# Refining a minibinder against a type I restriction enzyme R protein N-terminal domain

The target is a type I restriction enzyme R protein N-terminal domain-containing protein from Flavobacteriales.

Target sequence: MIKLNFPDFKFNIKNKDNKPHIFDILRKKLILLTPEEWVRQHVINFLISSNIPKNHIAVEKKIIINKMTKRFDLVVHNRNGNILLLVECKAPNVKIDQKVFDQTSIYNQHLKSKYLMITNGLNHFYFKVDDKAKTYNFVKNFPLK

Starting binder sequence: MSEEERAGEEARRRAEIEAQRLMLGAQITFILREKGRSEEEVRALRARARELFKPVRTFEEAQAVFREVLAIARA

Computed backbone of the complex, before any changes:
Amino acid sequence: MIKLNFPDFKFNIKNKDNKPHIFDILRKKLILLTPEEWVRQHVINFLISSNIPKNHIAVEKKIIINKMTKRFDLVVHNRNGNILLLVECKAPNVKIDQKVFDQTSIYNQHLKSKYLMITNGLNHFYFKVDDKAKTYNFVKNFPLK
Amino acid sequence: MSEEERAGEEARRRAEIEAQRLMLGAQITFILREKGRSEEEVRALRARARELFKPVRTFEEAQAVFREVLAIARA
Repeated sequence: MIKLNFPDFKFNIKNKDNKPHIFDILRKKLILLTPEEWVRQHVINFLISSNIPKNHIAVEKKIIINKMTKRFDLVVHNRNGNILLLVECKAPNVKIDQKVFDQTSIYNQHLKSKYLMITNGLNHFYFKVDDKAKTYNFVKNFPLK
Repeated sequence: MSEEERAGEEARRRAEIEAQRLMLGAQITFILREKGRSEEEVRALRARARELFKPVRTFEEAQAVFREVLAIARA
């Protein structure tokens, strides 16, 4: 797997049926290790290393929007259960383009997260959501501490 | 500093500027549609934003263009 722009974390990687699988510490099971899953697992470990409680992190959460089920890579909740951070993970070789930003902003209008993170593991982009001003303000560094 | 470190920082800077441009495009669409503006007006302001971003070389310049265009969208 390629080196990502994250701290080095220890992963539990095992081969199953001649394919690599990675242990997901939130879902507590082995998951097929795809390039996008590699990014997602780094984000999970990064969030935990940033002192975010494990039980505030939902992985591949399904939410109904306009009678359609949409799956979000990671959702971080605050203590009140409101969405604090919405994360969109892409494989490292996927170009993060206008369509990604258009779709993410549309979905967040329904979710009303306070922050967005869009990443392909090599580039990380953060935005603070100002719902009153209807804008996403770029934030240079990870916004949660 | 090393040539490799300088190239990496430059690539990160360009990516951050591009991300701001892309989010601005999404914001223009959202704001104008909520105001009931035509799709032609949405396309025109997005095109103008792309033009304004062409000479941008720094994070601060990107922020300035971002704020300027949002003000136009909200007017």

Every verdict on binding here comes from scoring the interface of a predicted structure, so neither structures nor outcomes are measured.

## 1. What does Leu22Val do to the starting design?

Leu22, in the binder's first helix, touches target Asp97, Gln98 and Phe101, and its backbone hydrogen-bonds to Gln98. With valine, the candidate ranks far worse.

Valine reaches the same residues, but the backbone bond disappears, the binder shifts, and its Gln27 loses hydrogen bonds to target Thr135 and Tyr136. A side chain that branches so near the backbone may suit this stretch of helix poorly. The starting design remains the running best.

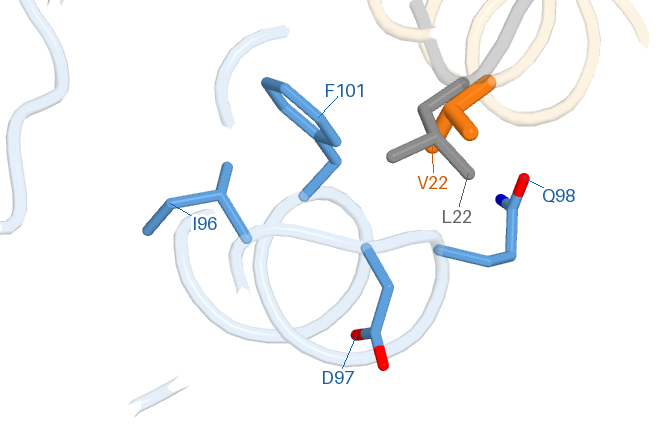
Leu22Val beside target Ile96, Asp97, Gln98 and Phe101, with the old side chain gray, the new one orange and target residues blue. The close-ups each come from a single predicted structure, whose polar contacts are dashed; the discussion ignores those that don't recur across predictions.

## 2. How does Leu22Tyr compare?

This change puts an aromatic ring where the binder's leucine meets target Asp97, Gln98 and Phe101. Predicted binding is improved, and the candidate becomes the running best.

Tyrosine keeps the same partners and the backbone hydrogen bond, while binder Ala26 loses touch with target Phe101. The ring may fit this surface better than leucine does, although the contacts alone do not explain the gain.

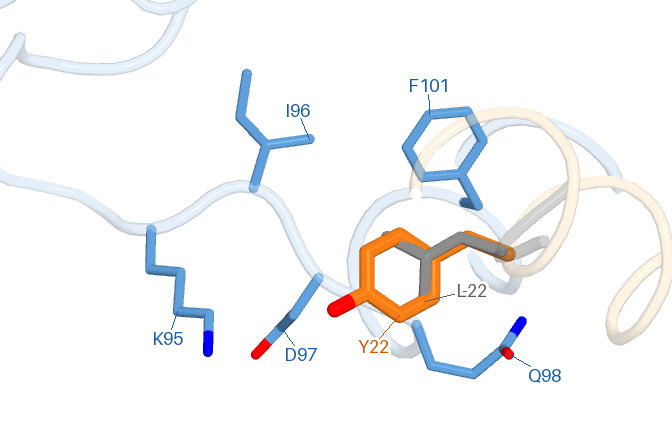
Leu22Tyr with target Asp97, Gln98 and Phe101.

## 3. What comes of adding a hydroxyl with Ala26Ser?

Binder Ala26, a turn further along the first helix, rests against target Asp102. Serine leaves predicted binding essentially unchanged and is not kept.

It hydrogen-bonds to target Gln98 and Asp102, while binder Gln27 loses its bond to the backbone of target Tyr136. The new bonds may only repay that loss and the cost of taking polar groups out of water.

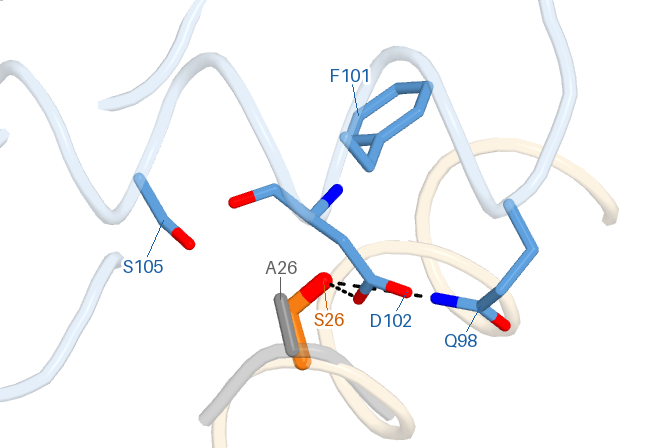
Ala26Ser among target Gln98, Phe101, Asp102 and Ser105.

## 4. How does the interface respond to Ala19Trp?

Ala19, in the binder's first helix, lies against the rings of target Phe101 and Phe125. Tryptophan is computed to be highly unfavorable, so alanine stays.

The large ring reaches target Ile96 and Ile118 as well as both phenylalanines, but binder Gln27 loses its bond to target Tyr136. Despite the extra contacts, the bulk probably keeps the helix from seating well.

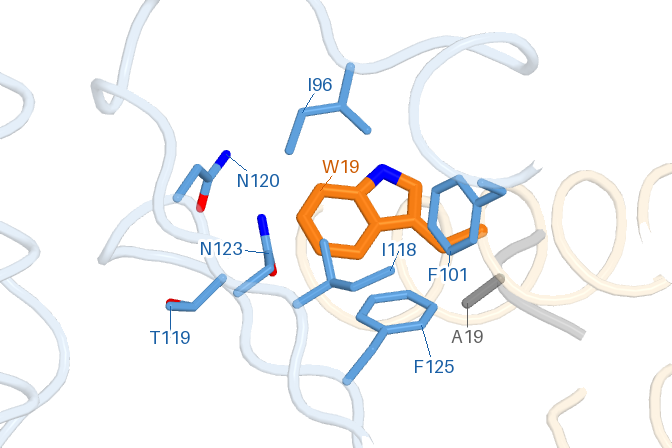
Ala19Trp with target residues including Ile96, Phe101, Ile118 and Phe125.

## 5. What is the effect of Glu16Pro?

In the running best, Glu16 of the binder's first helix touches target Phe138 and forms a salt bridge with Lys140. Proline sharply reduces predicted binding and is discarded.

The Phe138 contact survives, but the salt bridge goes, as does the bond from binder Gln27 to target Tyr136. Proline lacks the backbone hydrogen that a helix uses, so local distortion may add to the loss of a polar partner for Lys140.

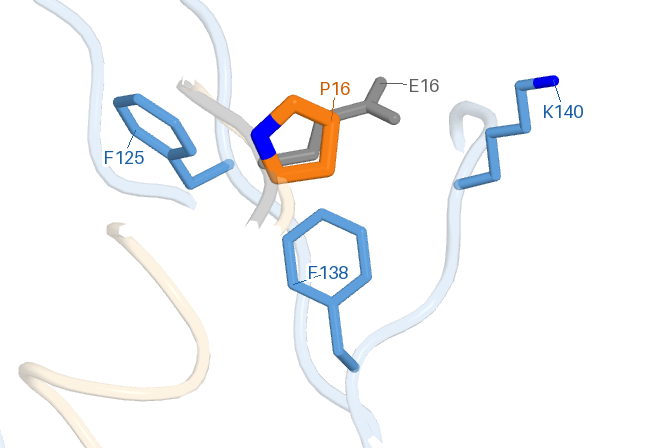
Glu16Pro near target Phe125, Phe138 and Lys140.

## 6. What happens when Tyr22Ala shortens the side chain?

Binder Tyr22 covers target Asp97, Gln98 and Phe101, and this change leaves only a methyl group. The candidate ranks far below the running best.

Alanine retains Gln98, Phe101 and the backbone hydrogen bond, but no longer reaches Asp97. Binder Arg46 also loses contact with target Gln98, and binder Arg74 loses a bond to the target backbone. These wider adjustments may matter more than side-chain size itself.

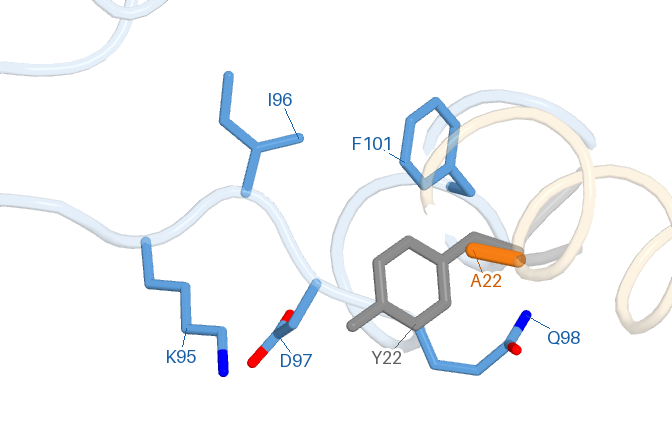
Tyr22Ala facing target Asp97, Gln98 and Phe101.

## 7. Where does Tyr22Ile rank?

Isoleucine now replaces the binder ring that lies on target Asp97, Gln98 and Phe101. The change is expected to hurt badly, and tyrosine stays.

Those partners remain, but the backbone bond to Gln98 is gone, and binder Ala15, Glu16 and Gln27 all lose interactions. Isoleucine branches next to the backbone just as valine does, which suggests that this shape disturbs how the helix sits.

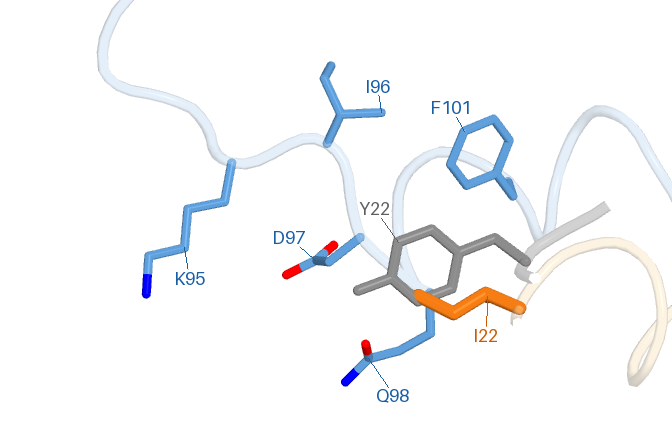
Tyr22Ile alongside target Asp97, Gln98 and Phe101.

## 8. How does Gln20Met fare?

Gln20, in the binder's first helix, leans on target Phe138. With methionine the candidate ranks better, and the change joins Tyr22 in the running best.

Methionine touches the same ring, and binder Glu16 gains contact with target Phe125. A flexible, nonpolar side chain is probably a better neighbor for phenylalanine than a polar amide is.

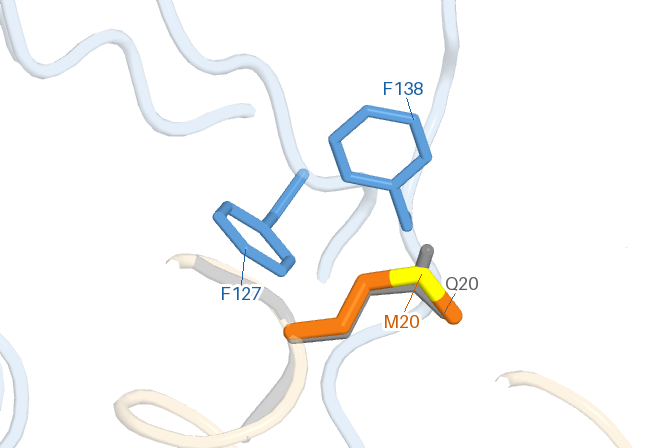
Gln20Met with target Phe127 and Phe138.

## 9. What follows from removing a charge with Glu16Gln?

Binder Glu16 now touches target Phe125 and Phe138 and pairs with Lys140. Glutamine is predicted to be harmless but offers no gain, so glutamate stays.

Glutamine keeps both ring contacts and trades the salt bridge for a hydrogen bond to the Lys140 backbone. A salt bridge between binder Glu34 and target Lys134 also disappears. The charge at position 16 seems dispensable when a similar side chain fills the space.

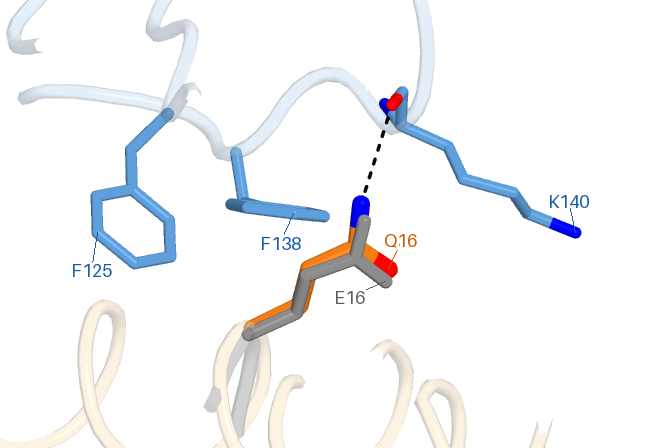
Glu16Gln beside target Phe125, Phe138 and Lys140.

## 10. What does Ile31Glu do to predicted binding?

Ile31, late in the binder's first helix, has no consistent contact with the target. The glutamate candidate ranks about level with the running best and is not adopted.

Glutamate only grazes target Lys134, while binder Glu34 loses its salt bridge to that lysine and binder Gln27 rearranges its contacts. Position 31 probably lies too near the edge of the interface to contribute much.

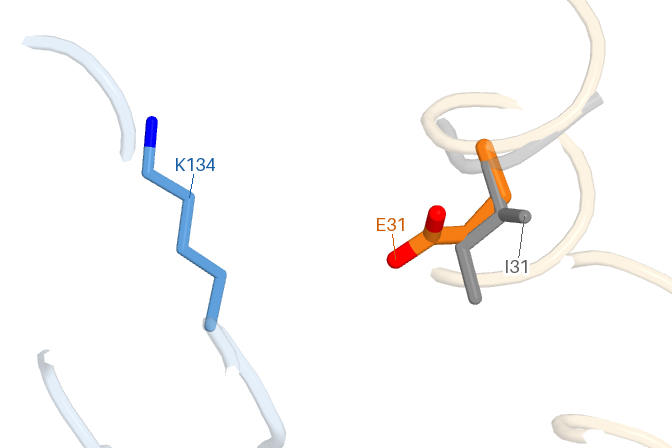
Ile31Glu and target Lys134.

## 11. How does the design respond to Tyr22Leu?

This change restores the binder's original leucine, now alongside Met20, where tyrosine meets target Asp97, Gln98 and Phe101. Predicted binding is reduced, so Tyr22 is retained.

Leucine has the same partners and backbone bond, and binder Ala26 regains target Phe101. The preference for tyrosine over leucine thus holds in both settings, perhaps through a subtle difference in fit.

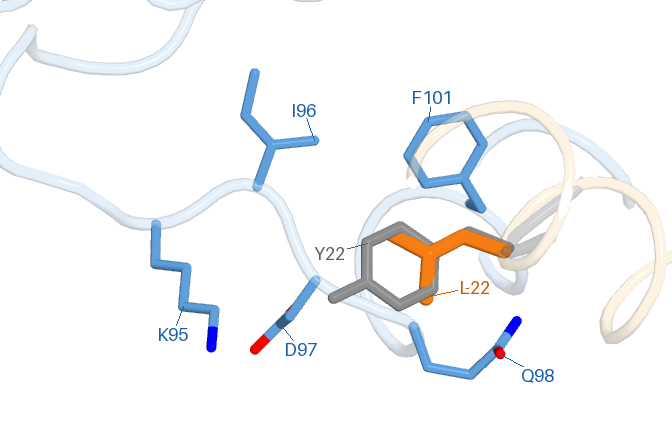
Tyr22Leu next to target Asp97, Gln98 and Phe101.

## 12. What happens with Phe66Gln?

Phe66, in the binder's third helix, only brushes target Thr135 and Tyr136. Glutamine is computed to be favorable and is carried forward with Met20 and Tyr22.

It hydrogen-bonds to the backbone of target Tyr136, while binder Glu34 gains contact with target Lys134 and binder Leu70 with target Thr135. A smaller, polar side chain may suit the exposed backbone of this target strand better than a bulky hydrophobic ring.

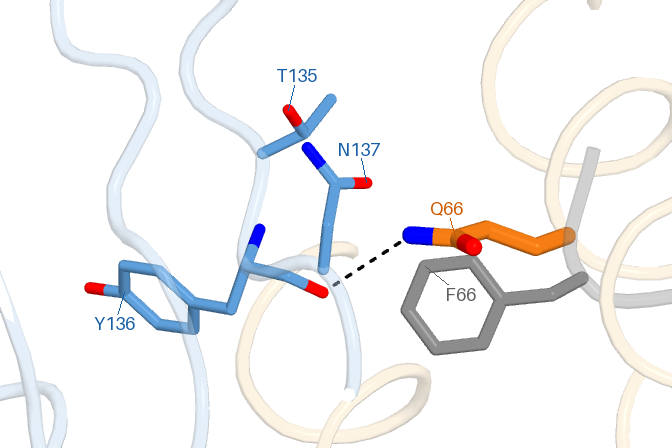
Phe66Gln by target Thr135, Tyr136 and Asn137.

## 13. What is the result of Ala26His?

In the running best, binder Ala26 makes only glancing contact with target Gln98, Phe101, Asp102 and Ser105. Histidine is predicted to be harmful and is dropped.

Its ring reaches target Ser105 and Tyr136, while binder Glu34 no longer rests against target Lys134. The space may be too tight to hold a polar ring comfortably.

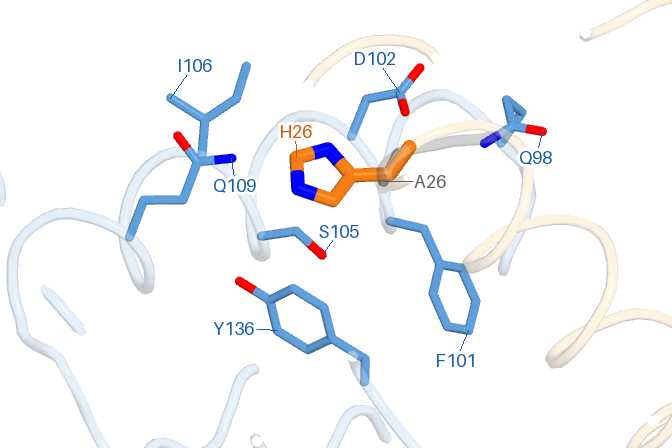
Ala26His amid target residues including Asp102, Ser105 and Tyr136.

## 14. How does removing a side chain with Tyr22Gly turn out?

Glycine takes away the whole binder side chain that touches target Asp97, Gln98 and Phe101. Predicted binding is about the same, and the running best keeps tyrosine.

At this position only the backbone bond to Gln98 remains, and elsewhere binder Ile31 gains contact with target Lys134. The contacts do not explain why glycine is tolerated when alanine is not. Met20 and Gln66, absent from the alanine candidate, may make the design less reliant on this site.

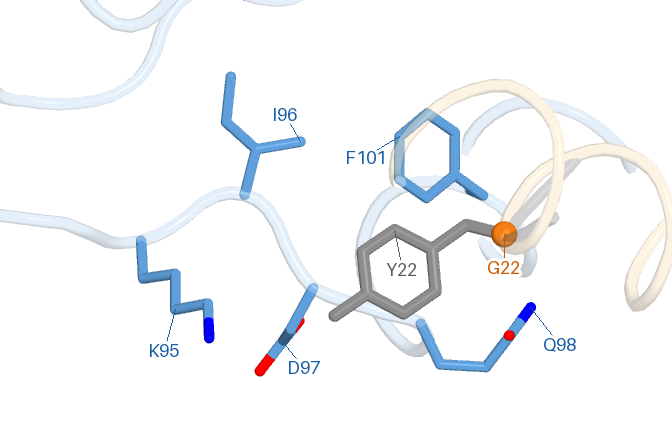
Tyr22Gly opposite target Asp97, Gln98 and Phe101.

## 15. What comes of adding a charge with Gln27Lys?

Gln27, in the binder's first helix, lies along target Thr135 and Tyr136 and hydrogen-bonds to the Tyr136 backbone. Lysine ranks far worse, so glutamine stays.

Lysine still touches both residues but bonds to the backbone of target Lys134 instead. Binder Phe30 and Glu34 lose packing against Lys134, and binder Gln66 loses its hydrogen bond. Unlike an amide, lysine's charged tip cannot accept a hydrogen bond, and it may also repel the target lysine.

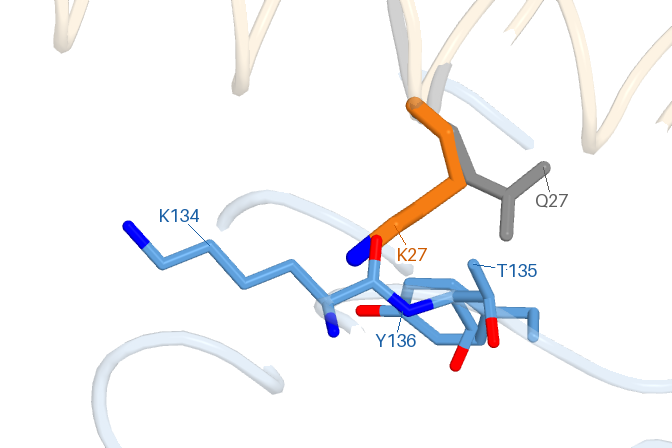
Gln27Lys along target Lys134, Thr135 and Tyr136.

## 16. How does Arg46His compare with the running best?

Arg46 extends from the binder's second helix to touch target Gln98 and form a salt bridge with Asp102. Histidine is expected to hurt and is not kept.

It makes no lasting contact with the target. Being shorter and mostly uncharged, it probably cannot replace either the reach or the charge of arginine.

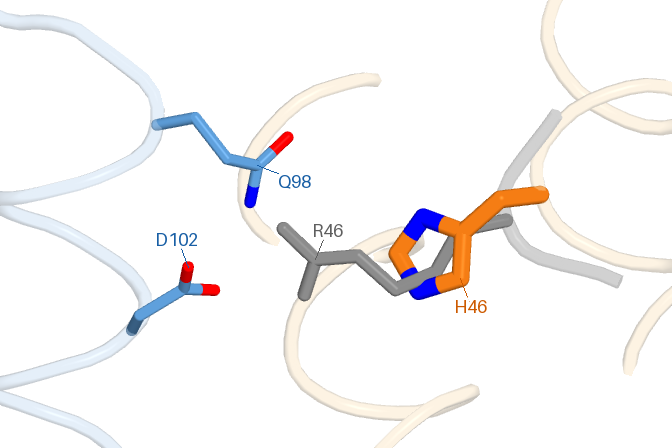
Arg46His with target Gln98 and Asp102.

## 17. What does Ala26Pro do within the helix?

Proline replaces the binder alanine that skims target Gln98, Phe101, Asp102 and Ser105. The change is computed to be roughly neutral, and alanine stays.

Proline settles against Asp102 and Ser105. Binder Phe30 and Ile31 gain contacts, while Glu34 and Arg46 lose packing and Gln66 loses its hydrogen bond. The compact ring may fit well enough to offset those losses and proline's usual cost in a helix.

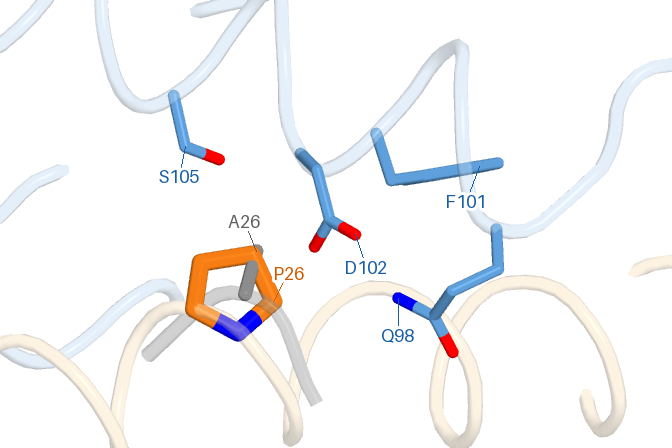
Ala26Pro near target Gln98, Phe101, Asp102 and Ser105.

## 18. Where does Gln66His rank?

Binder Gln66 hydrogen-bonds to the backbone of target Tyr136. With histidine the candidate ranks about the same, leaving the running best as it is.

Histidine has no stable target contact, and binder Leu70 loses touch with target Thr135. This suggests that the earlier gain at position 66 owes more to replacing phenylalanine with something polar than to that particular bond.

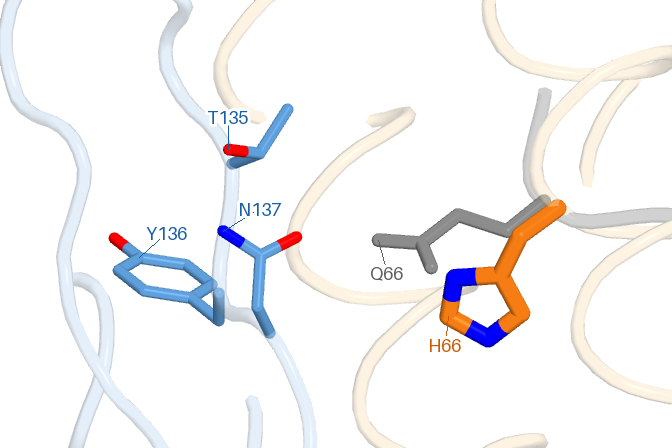
Gln66His beside target Thr135, Tyr136 and Asn137.

## 19. What is the effect of a larger ring in Phe59Trp?

Phe59, in the binder's third helix, sits against target Phe138. Predicted binding is largely unchanged by tryptophan, which is not adopted.

The new ring lies on target Lys140 instead. That lysine loses its salt bridge with binder Glu16 but also escapes the nearby positive charge of binder Arg12, so the effects may cancel.

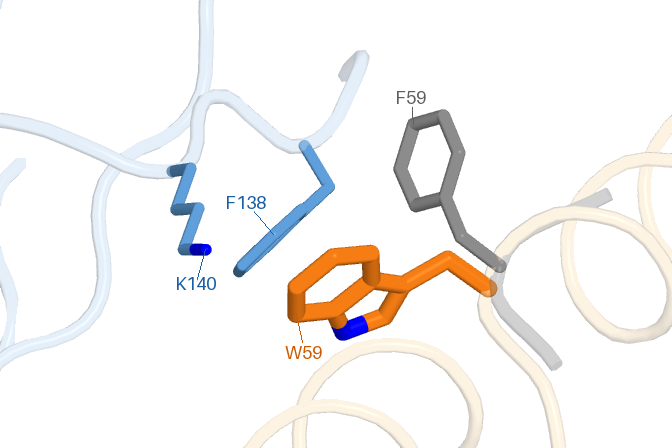
Phe59Trp with target Phe138 and Lys140.

## The resulting design

The best design overall carries Gln20Met, Leu22Tyr and Phe66Gln. It ranks far better than the start, and its interface is predicted with confidence.

Final binder sequence: MSEEERAGEEARRRAEIEAMRYMLGAQITFILREKGRSEEEVRALRARARELFKPVRTFEEAQAVQREVLAIARA

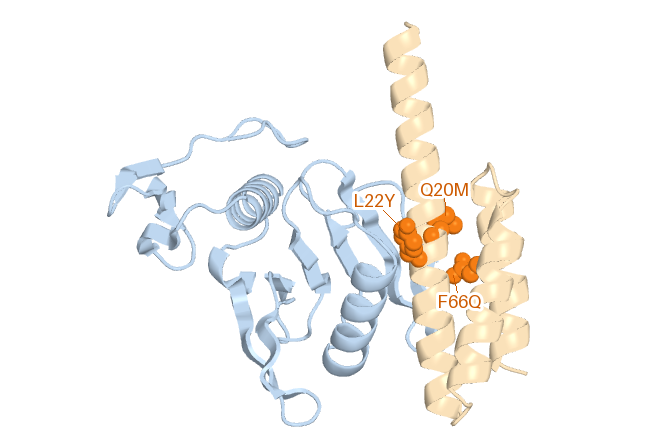
The whole final complex, with the target pale blue, the binder pale orange and the side chains from Gln20Met, Leu22Tyr and Phe66Gln as orange spheres.

## What this target wants from a binder

The predictions favor a helix that lays nonpolar side chains across target Phe101, Phe125, Phe127, Tyr136 and Phe138. Binder Ala15 and Ala19 sit close to this aromatic surface, Met20 and Met23 reach onto it, and Phe59 adds support from the third helix. At binder position 22, tyrosine is preferred to leucine, although glycine matches it once Met20 and Gln66 are present.

Around that core, the predictions favor glutamine at binder position 27, beside the backbone of target Tyr136, and arginine at 46, paired with target Asp102. Binder position 16 accepts glutamate or glutamine, and 66 suits a polar residue such as glutamine or histidine.

The binder changes computed to be most harmful are valine, isoleucine or alanine at 22, tryptophan at 19, proline at 16 and lysine at 27. Histidine at 26 or 46 is also unfavorable. Extra contacts alone do not raise the ranking, and the predictions appear to favor side chains that fit without unseating the first helix.